Edits to an antibody Fv against shikimate kinase

The target is shikimate kinase from Mobiluncus mulieris, or possibly one domain of it. Its sequence: MMASHLALVSLPGAHLVDLARLLGERSGWPVIEVHEAADLLKADLTQPGIWVLPSNILETPVANRVEEFQVEGGRLIFVSMTWEDSWKAATAGMAPHESGLPWRATYRQLARERMRCLRKLADSEVSGNGTLAEVADRIEAEFGGKPV

The Fv starts as: VH: EVQLQESGPSLVKPSQTLSLTCSVTGDSLDSDDWSWIRKFPGNKLEYMGYIILSGKTYYHPSLKSRISITRDTSKNQYYLQLNSVTTEDTATYYCASKGGRVWGAGTTVTVSS VL: DIVLTQSPATLSVTPGDSVSLSCRASQSVHRVLHWYQQKSHESPRLLIKYATKLESGIPSRFSGSGSGTDFTLSINSVETEDFGMYFCQQQYTEVFTFGGGTKLEIK

Structure prediction before any mutation:
Amino acid sequence: MMASHLALVSLPGAHLVDLARLLGERSGWPVIEVHEAADLLKADLTQPGIWVLPSNILETPVANRVEEFQVEGGRLIFVSMTWEDSWKAATAGMAPHESGLPWRATYRQLARERMRCLRKLADSEVSGNGTLAEVADRIEAEFGGKPV
Amino acid sequence: EVQLQESGPSLVKPSQTLSLTCSVTGDSLDSDDWSWIRKFPGNKLEYMGYIILSGKTYYHPSLKSRISITRDTSKNQYYLQLNSVTTEDTATYYCASKGGRVWGAGTTVTVSS
Amino acid sequence: DIVLTQSPATLSVTPGDSVSLSCRASQSVHRVLHWYQQKSHESPRLLIKYATKLESGIPSRFSGSGSGTDFTLSINSVETEDFGMYFCQQQYTEVFTFGGGTKLEIK
Repeated sequence: MMASHLALVSLPGAHLVDLARLLGERSGWPVIEVHEAADLLKADLTQPGIWVLPSNILETPVANRVEEFQVEGGRLIFVSMTWEDSWKAATAGMAPHESGLPWRATYRQLARERMRCLRKLADSEVSGNGTLAEVADRIEAEFGGKPV
Repeated sequence: EVQLQESGPSLVKPSQTLSLTCSVTGDSLDSDDWSWIRKFPGNKLEYMGYIILSGKTYYHPSLKSRISITRDTSKNQYYLQLNSVTTEDTATYYCASKGGRVWGAGTTVTVSS
Repeated sequence: DIVLTQSPATLSVTPGDSVSLSCRASQSVHRVLHWYQQKSHESPRLLIKYATKLESGIPSRFSGSGSGTDFTLSINSVETEDFGMYFCQQQYTEVFTFGGGTKLEIK
């Protein structure tokens, strides 16, 4: 069954907007960016489009709104990235000599747990490796062809 | 097949702590969110609280000062602790998945001197 | 706390009747409103999620409608196994709440 709209999610530091814009160009659907997880609480989930979700959607009450989106015919896709790439993005603004914090290992543990949880919540997982066009092709294959 | 089973005492004295265990089989505890719900005499349901995948807990405000929900993923069990019980805590206690698709059979706990 | 008010408290019907059970929320819960059945000596059974989505294995005579604050569970042609308690539940906020229930009983 083809979904009427789509949502993309990834680990922190992913830049899904360019991917969503390409999918929007191909499908004719608008791109809807949700900048803060809390904004999802007020969102009109019936609005068709390519939704870009923040990575922190696993906590209540936001997670229940995401499930509502899925039940209403939306499809959530986890666009995967390695925890290492997410870490690099998360630390890009840090001072080179920040000391005393062994938080890389903590980040790895949290990222792996988040990936596991996103896989459980999402309708499917698509590799984020390669060009935007290659990733978009994978998403369209999972979506069962272009929407509409 | 996912199954849940409550275990613990059927009788607790006022002012004591009620401790219940939910044993989960057929799924990993850390792959879902898990809840405690109780039914009072008179068929009223109360959602007591739940623990989500990250380990964060959420509690009903009326219980927040005396409730604790914890889990032990190595035993595939999660727990309810309710301190300072009164006779008004007499109820049937259920463990359930947060999504509501899987419930234990329930365990009746009476709080009485 | 979001208060869910169910009406009527008791509904007496004959098998074959069609009925509607009401749930009203004290503030909007969008469609994050679920319906449960509980028969005597059984655990609650999920019937409908997100106001309208019938759960797998639930007979098609059950249906749900509504959004925001006003919700309805409908049963077309009540069968003898349908008698029992019906609860609505919201999960829109961090604090999940149940309605007070409607008892569906044989007339």

The site is mostly helical, spanning target Leu41 to Ala43, a largely acidic stretch from Leu58 to Glu72, and a patch containing Arg116, Cys117 and Lys120. Numbering is sequential along each chain; antibody residues are marked VH or VL, and unmarked ones belong to the target. All structures and binding effects here come from computation, with nothing measured.

Trial 1 changes VH serine 31 to arginine and VL tyrosine 92 to proline. The serine, in CDR-H1, grazes Arg116 and Lys120; the tyrosine, in CDR-L3, hydrogen-bonds to the Leu41 backbone and rests against Arg65. The prediction places the pair far below the starting design, with no reliable binding pose. Charge repulsion or the missing ring could be responsible, but the two cannot be separated.

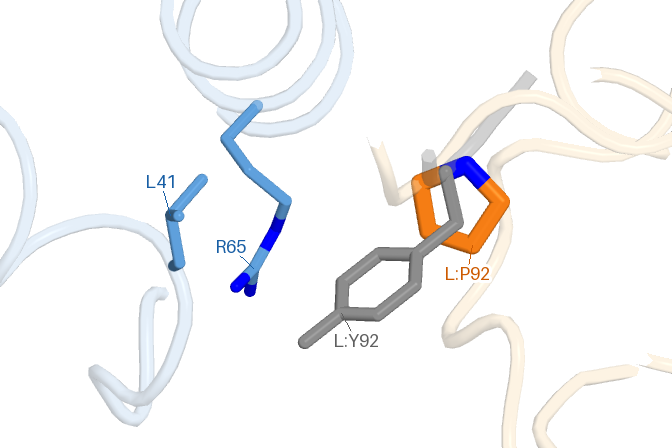
VL tyrosine 92 to proline near Leu41 and Arg65, with the old side chain gray, the new one orange and target residues blue. Each close-up shows one of several predicted models, with close polar atoms joined by dashes; the text counts only contacts that most of the models share.

Trial 2 changes VH leucine 53 to methionine. This CDR-H2 leucine sits against Cys117. Predicted binding strength grows, and the variant becomes the current lead. Methionine keeps Cys117 and also reaches Lys120, probably because its longer, flexible side chain covers more of the patch.

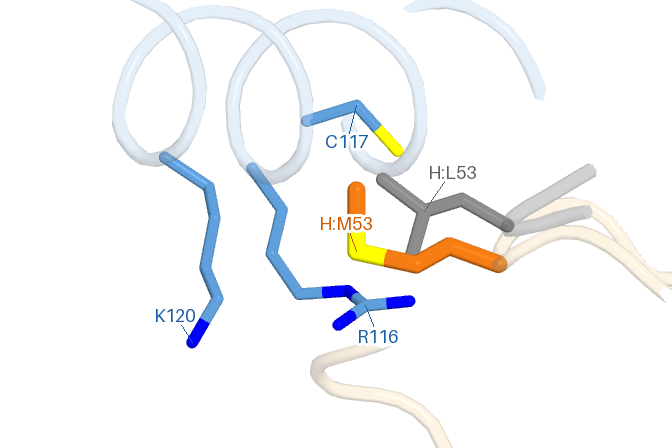
VH leucine 53 to methionine, with Arg116, Cys117 and Lys120.

Trial 3 changes VL tyrosine 50 to arginine. The CDR-L2 tyrosine hydrogen-bonds to Glu67 and lies across Glu67, Glu68 and Val71. In the model, the edit appears to compromise binding severely, and it is dropped. No dependable pose emerges. Arginine sounds attractive beside glutamates, but the flat ring likely matters more than charge here.

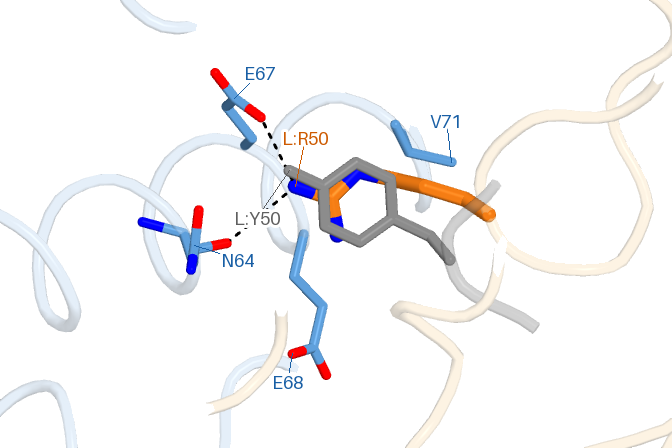
VL tyrosine 50 to arginine, with Asn64, Glu67, Glu68 and Val71.

Trial 4 changes VL histidine 30 to arginine, in CDR-L1, where histidine leans on Arg65. The edit reduces predicted binding and is not kept. Arginine forms a salt bridge with Glu68 but brings positive charge close to Arg65. Meanwhile VL Arg31 loses its hold on Glu68, and VL Tyr92 its bond to Leu41, so the new bridge probably costs more than it returns.

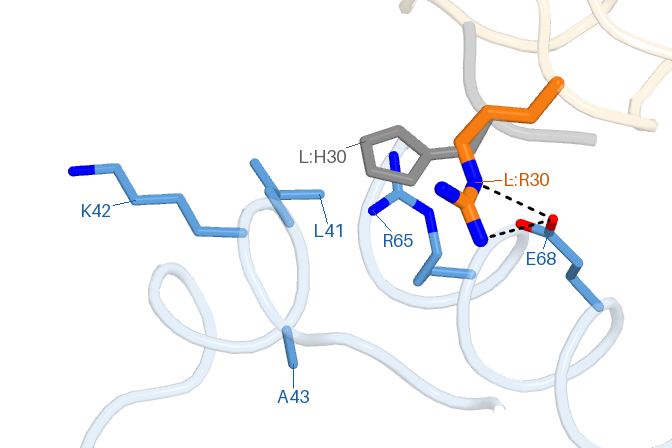
VL histidine 30 to arginine, with Leu41, Lys42, Arg65 and Glu68.

Trial 5 changes VL histidine 30 to glutamate and VL arginine 31 to glycine. The histidine touches Arg65; the arginine makes a backbone hydrogen bond with Glu68, lies against Glu68 and Glu72, and salt-bridges Glu72. The pair is computed to fall far below the current lead, which stands. No trustworthy pose results. Glycine removes a well-connected side chain, though the glutamate may share the blame.

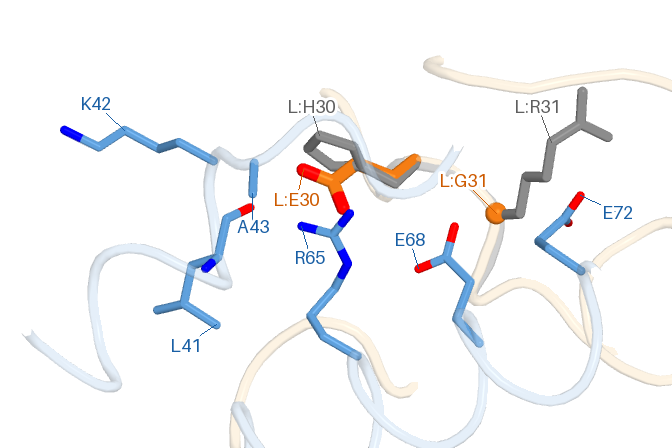
VL histidine 30 to glutamate and arginine 31 to glycine, overlaid on the earlier pose near Arg65, Glu68 and Glu72.

Trial 6 changes VH tyrosine 58 to phenylalanine. This CDR-H2 tyrosine rests on Thr60 and hydrogen-bonds to its backbone. Expected binding strength shrinks, so tyrosine stays. Phenylalanine only skims Thr60, and VH Lys98 switches its hydrogen bond from Asn64 to Thr60. The hydroxyl seems to anchor the ring against this loop.

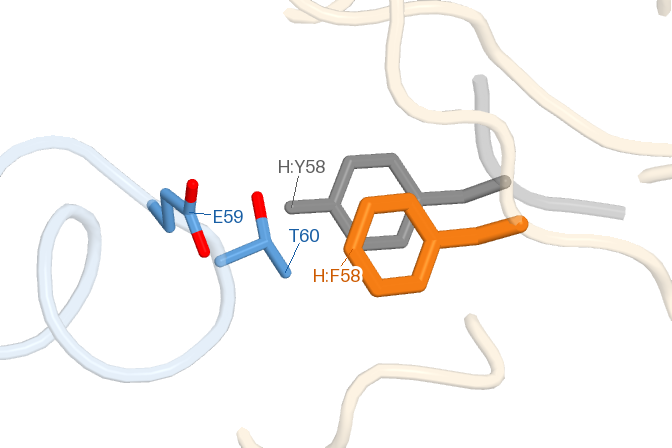
VH tyrosine 58 to phenylalanine, with Glu59 and Thr60.

Trial 7 changes VH serine 31 to aspartate and VL threonine 52 to lysine. The serine just brushes Arg116 and Lys120, and the CDR-L2 threonine has no stable contact. The pair appears to boost modelled binding and becomes the current lead. Aspartate salt-bridges Arg116 and makes a backbone hydrogen bond with Lys120, while lysine salt-bridges Glu72, although VH Lys98 lets go of Asn64. Each edit plausibly helps by meeting an opposite charge, but neither is tested alone.

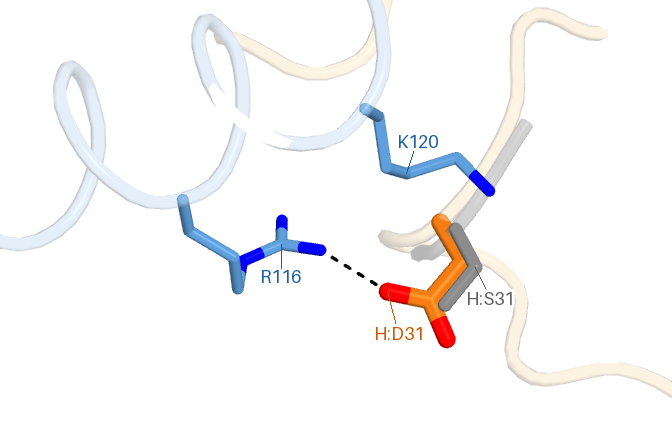
VH serine 31 to aspartate, with Arg116 and Lys120.

Trial 8 changes VH aspartate 31 to glutamate, VL tyrosine 50 to phenylalanine and VL lysine 52 to arginine. The aspartate engages Arg116 and Lys120, the tyrosine covers Glu67, Glu68 and Val71, and the lysine pairs with Glu72. Together the edits boost predicted binding, and all three enter the current lead. The charged residues keep their partners, and phenylalanine covers the same surface without the hydrogen bond to Glu67. The contacts do not explain the gain, but that hydroxyl looks dispensable.

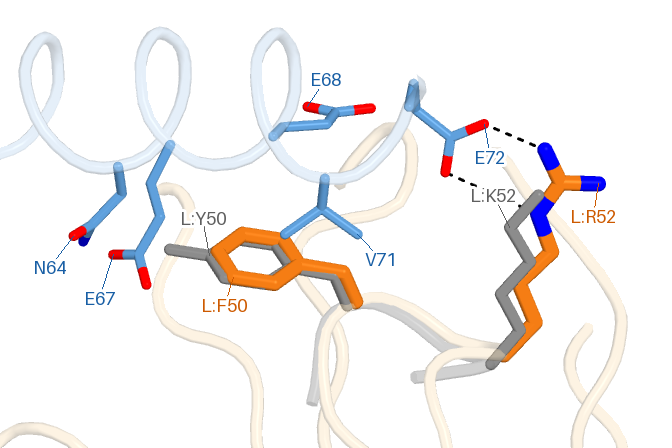
VL tyrosine 50 to phenylalanine and lysine 52 to arginine, with Glu67, Glu68, Val71 and Glu72.

Trial 9 changes VL arginine 31 to lysine. The arginine now lies against Glu68 and Glu72, keeping its backbone hydrogen bond with Glu68. The prediction puts the variant about level with the current lead, which is retained. Lysine preserves those contacts and adds a salt bridge to Glu72, suggesting that either long, basic side chain serves.

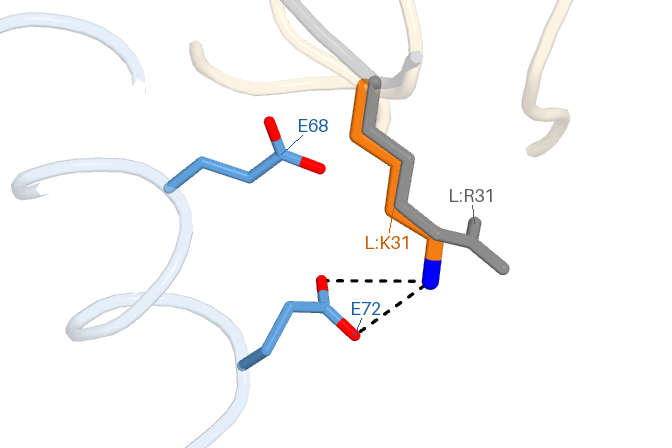
VL arginine 31 to lysine, with Glu68 and Glu72.

Trial 10 changes VH tyrosine 58 to arginine and VL tyrosine 92 to tryptophan. The first tyrosine holds Thr60; the second bonds to the Leu41 backbone and touches Leu41 and Arg65. Computed binding strength shrinks sharply, and both edits are discarded. The pose is too uncertain to read. Two hydrogen-bonding tyrosines go at once, and either loss could matter.

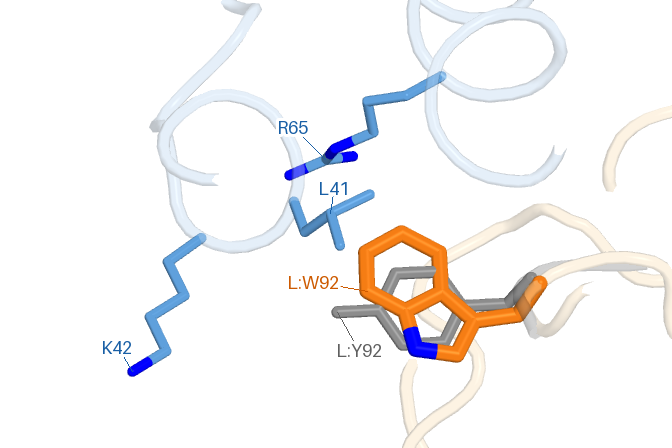
VL tyrosine 92 to tryptophan, with Leu41, Lys42 and Arg65.

Trial 11 changes VL tyrosine 92 to arginine, replacing the ring that meets Leu41 and Arg65. The edit appears to compromise predicted binding and is set aside. Arginine retains the bond to the Leu41 backbone but loses the close fit against both residues, and VL His30 slips off Lys42. The tyrosine ring evidently supplies something the hydrogen bond alone cannot.

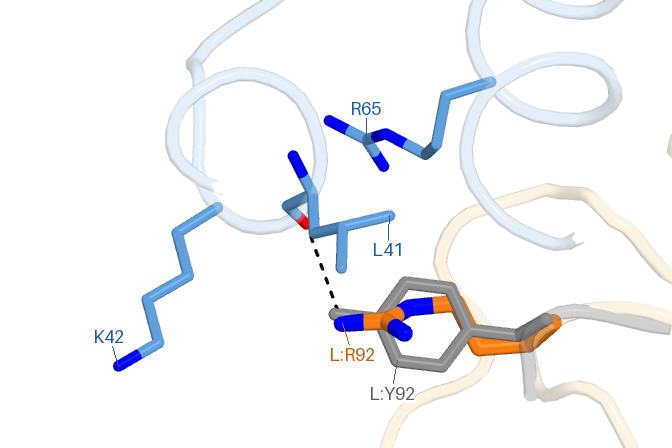
VL tyrosine 92 to arginine, with Leu41, Lys42 and Arg65.

Trial 12 changes VL valine 32 to serine. This CDR-L1 valine has only glancing contact with Asn64, Arg65 and Glu68. The edit reduces modelled binding, so valine stays. Serine gains a hydrogen bond to Glu68 and VH Asp30 settles against Arg116, but VH Glu31 loses both its bonds and VH Lys56 fits less closely on Glu59. Such distant changes suggest that valine helps set the Fv's orientation.

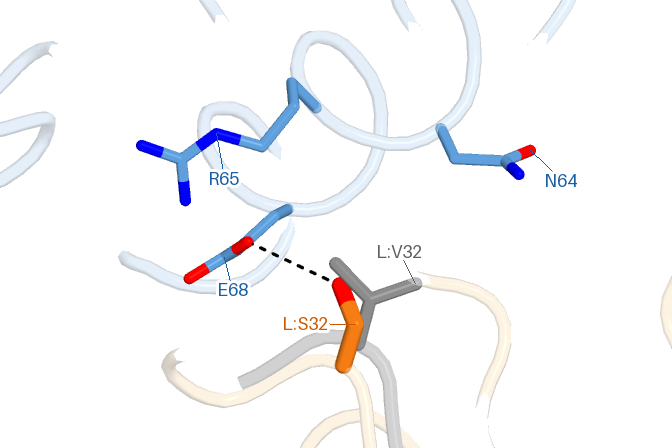
VL valine 32 to serine, with Asn64, Arg65 and Glu68.

Trial 13 changes VH isoleucine 52 to valine, VL lysine 53 to arginine and VL threonine 93 to glutamine. The isoleucine presses on Glu59, the lysine on Val71, and the threonine grazes Thr60 and Pro61. The trio is predicted to fall below the current lead and is dropped. Arginine and glutamine match the old contacts, while valine leaves Glu59 and only skims Thr60. VH Tyr58 loses its bond to Thr60, VL His30 its bond to Arg65, and VL Glu94 its contact with Thr60. The shorter valine is a plausible but unproven cause.

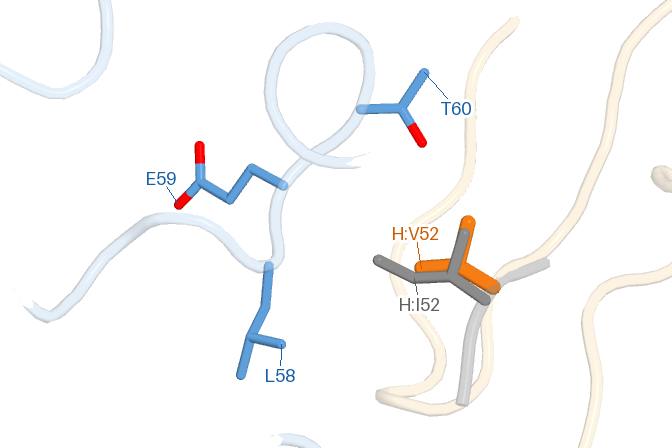
VH isoleucine 52 to valine, with Leu58, Glu59 and Thr60.

Trial 14 changes VH glutamate 31 to serine, VL histidine 30 to lysine and VL arginine 52 to threonine. The glutamate and arginine bridge to Arg116 and Glu72 respectively; the histidine touches Lys42 and hydrogen-bonds to Arg65 and the Leu41 backbone. Expected binding strength shrinks greatly, and the current lead stands. Both bridges vanish, lysine sets like charge against Arg65 without histidine's bonds, and VL Tyr92 eases away from Leu41. These losses probably add up.

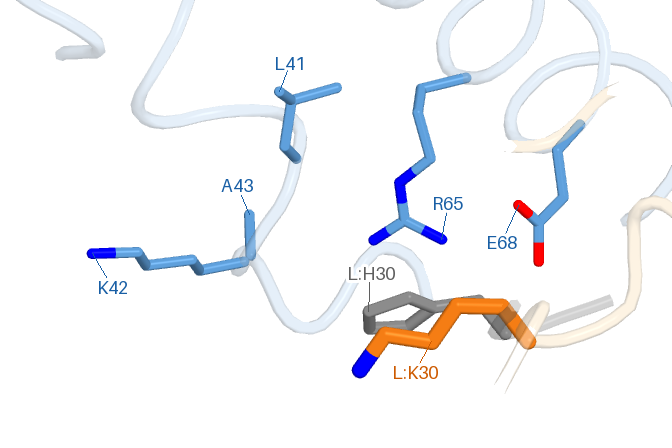
VL histidine 30 to lysine, with Leu41, Lys42, Arg65 and Glu68.

The best design comes from trial 8 and carries VH Glu31, VH Met53, VL Phe50 and VL Arg52. It is predicted to bind far better than the start, with a confidently modelled interface: VH: EVQLQESGPSLVKPSQTLSLTCSVTGDSLDEDDWSWIRKFPGNKLEYMGYIIMSGKTYYHPSLKSRISITRDTSKNQYYLQLNSVTTEDTATYYCASKGGRVWGAGTTVTVSS VL: DIVLTQSPATLSVTPGDSVSLSCRASQSVHRVLHWYQQKSHESPRLLIKFARKLESGIPSRFSGSGSGTDFTLSINSVETEDFGMYFCQQQYTEVFTFGGGTKLEIK

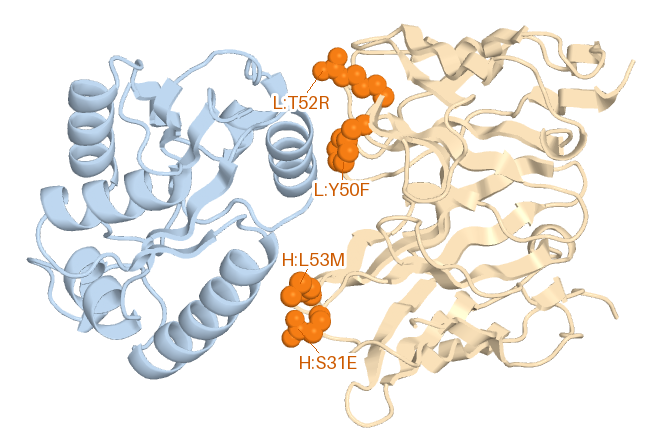
The final complex, target pale blue and binder pale orange, with side chains that differ from the start as orange spheres.

For this target, the predictions favor opposite charges at both ends of the site, tested only together: an acid at VH 31 facing Arg116, and a base at VL 52 facing Glu72. They also favor methionine at VH 53 over Cys117 and Lys120, an aromatic ring at VL 50 across Glu67, Glu68 and Val71, and arginine or lysine at VL 31. Tyrosine is preferred at VH 58 for Thr60 and at VL 92 for Leu41 and Arg65, along with VL His30, VL Val32 and, less certainly, VH Ile52. They argue against arginine or lysine beside Arg65, against swapping well-seated rings for arginine, and against accepting a new polar bond that disturbs existing ones.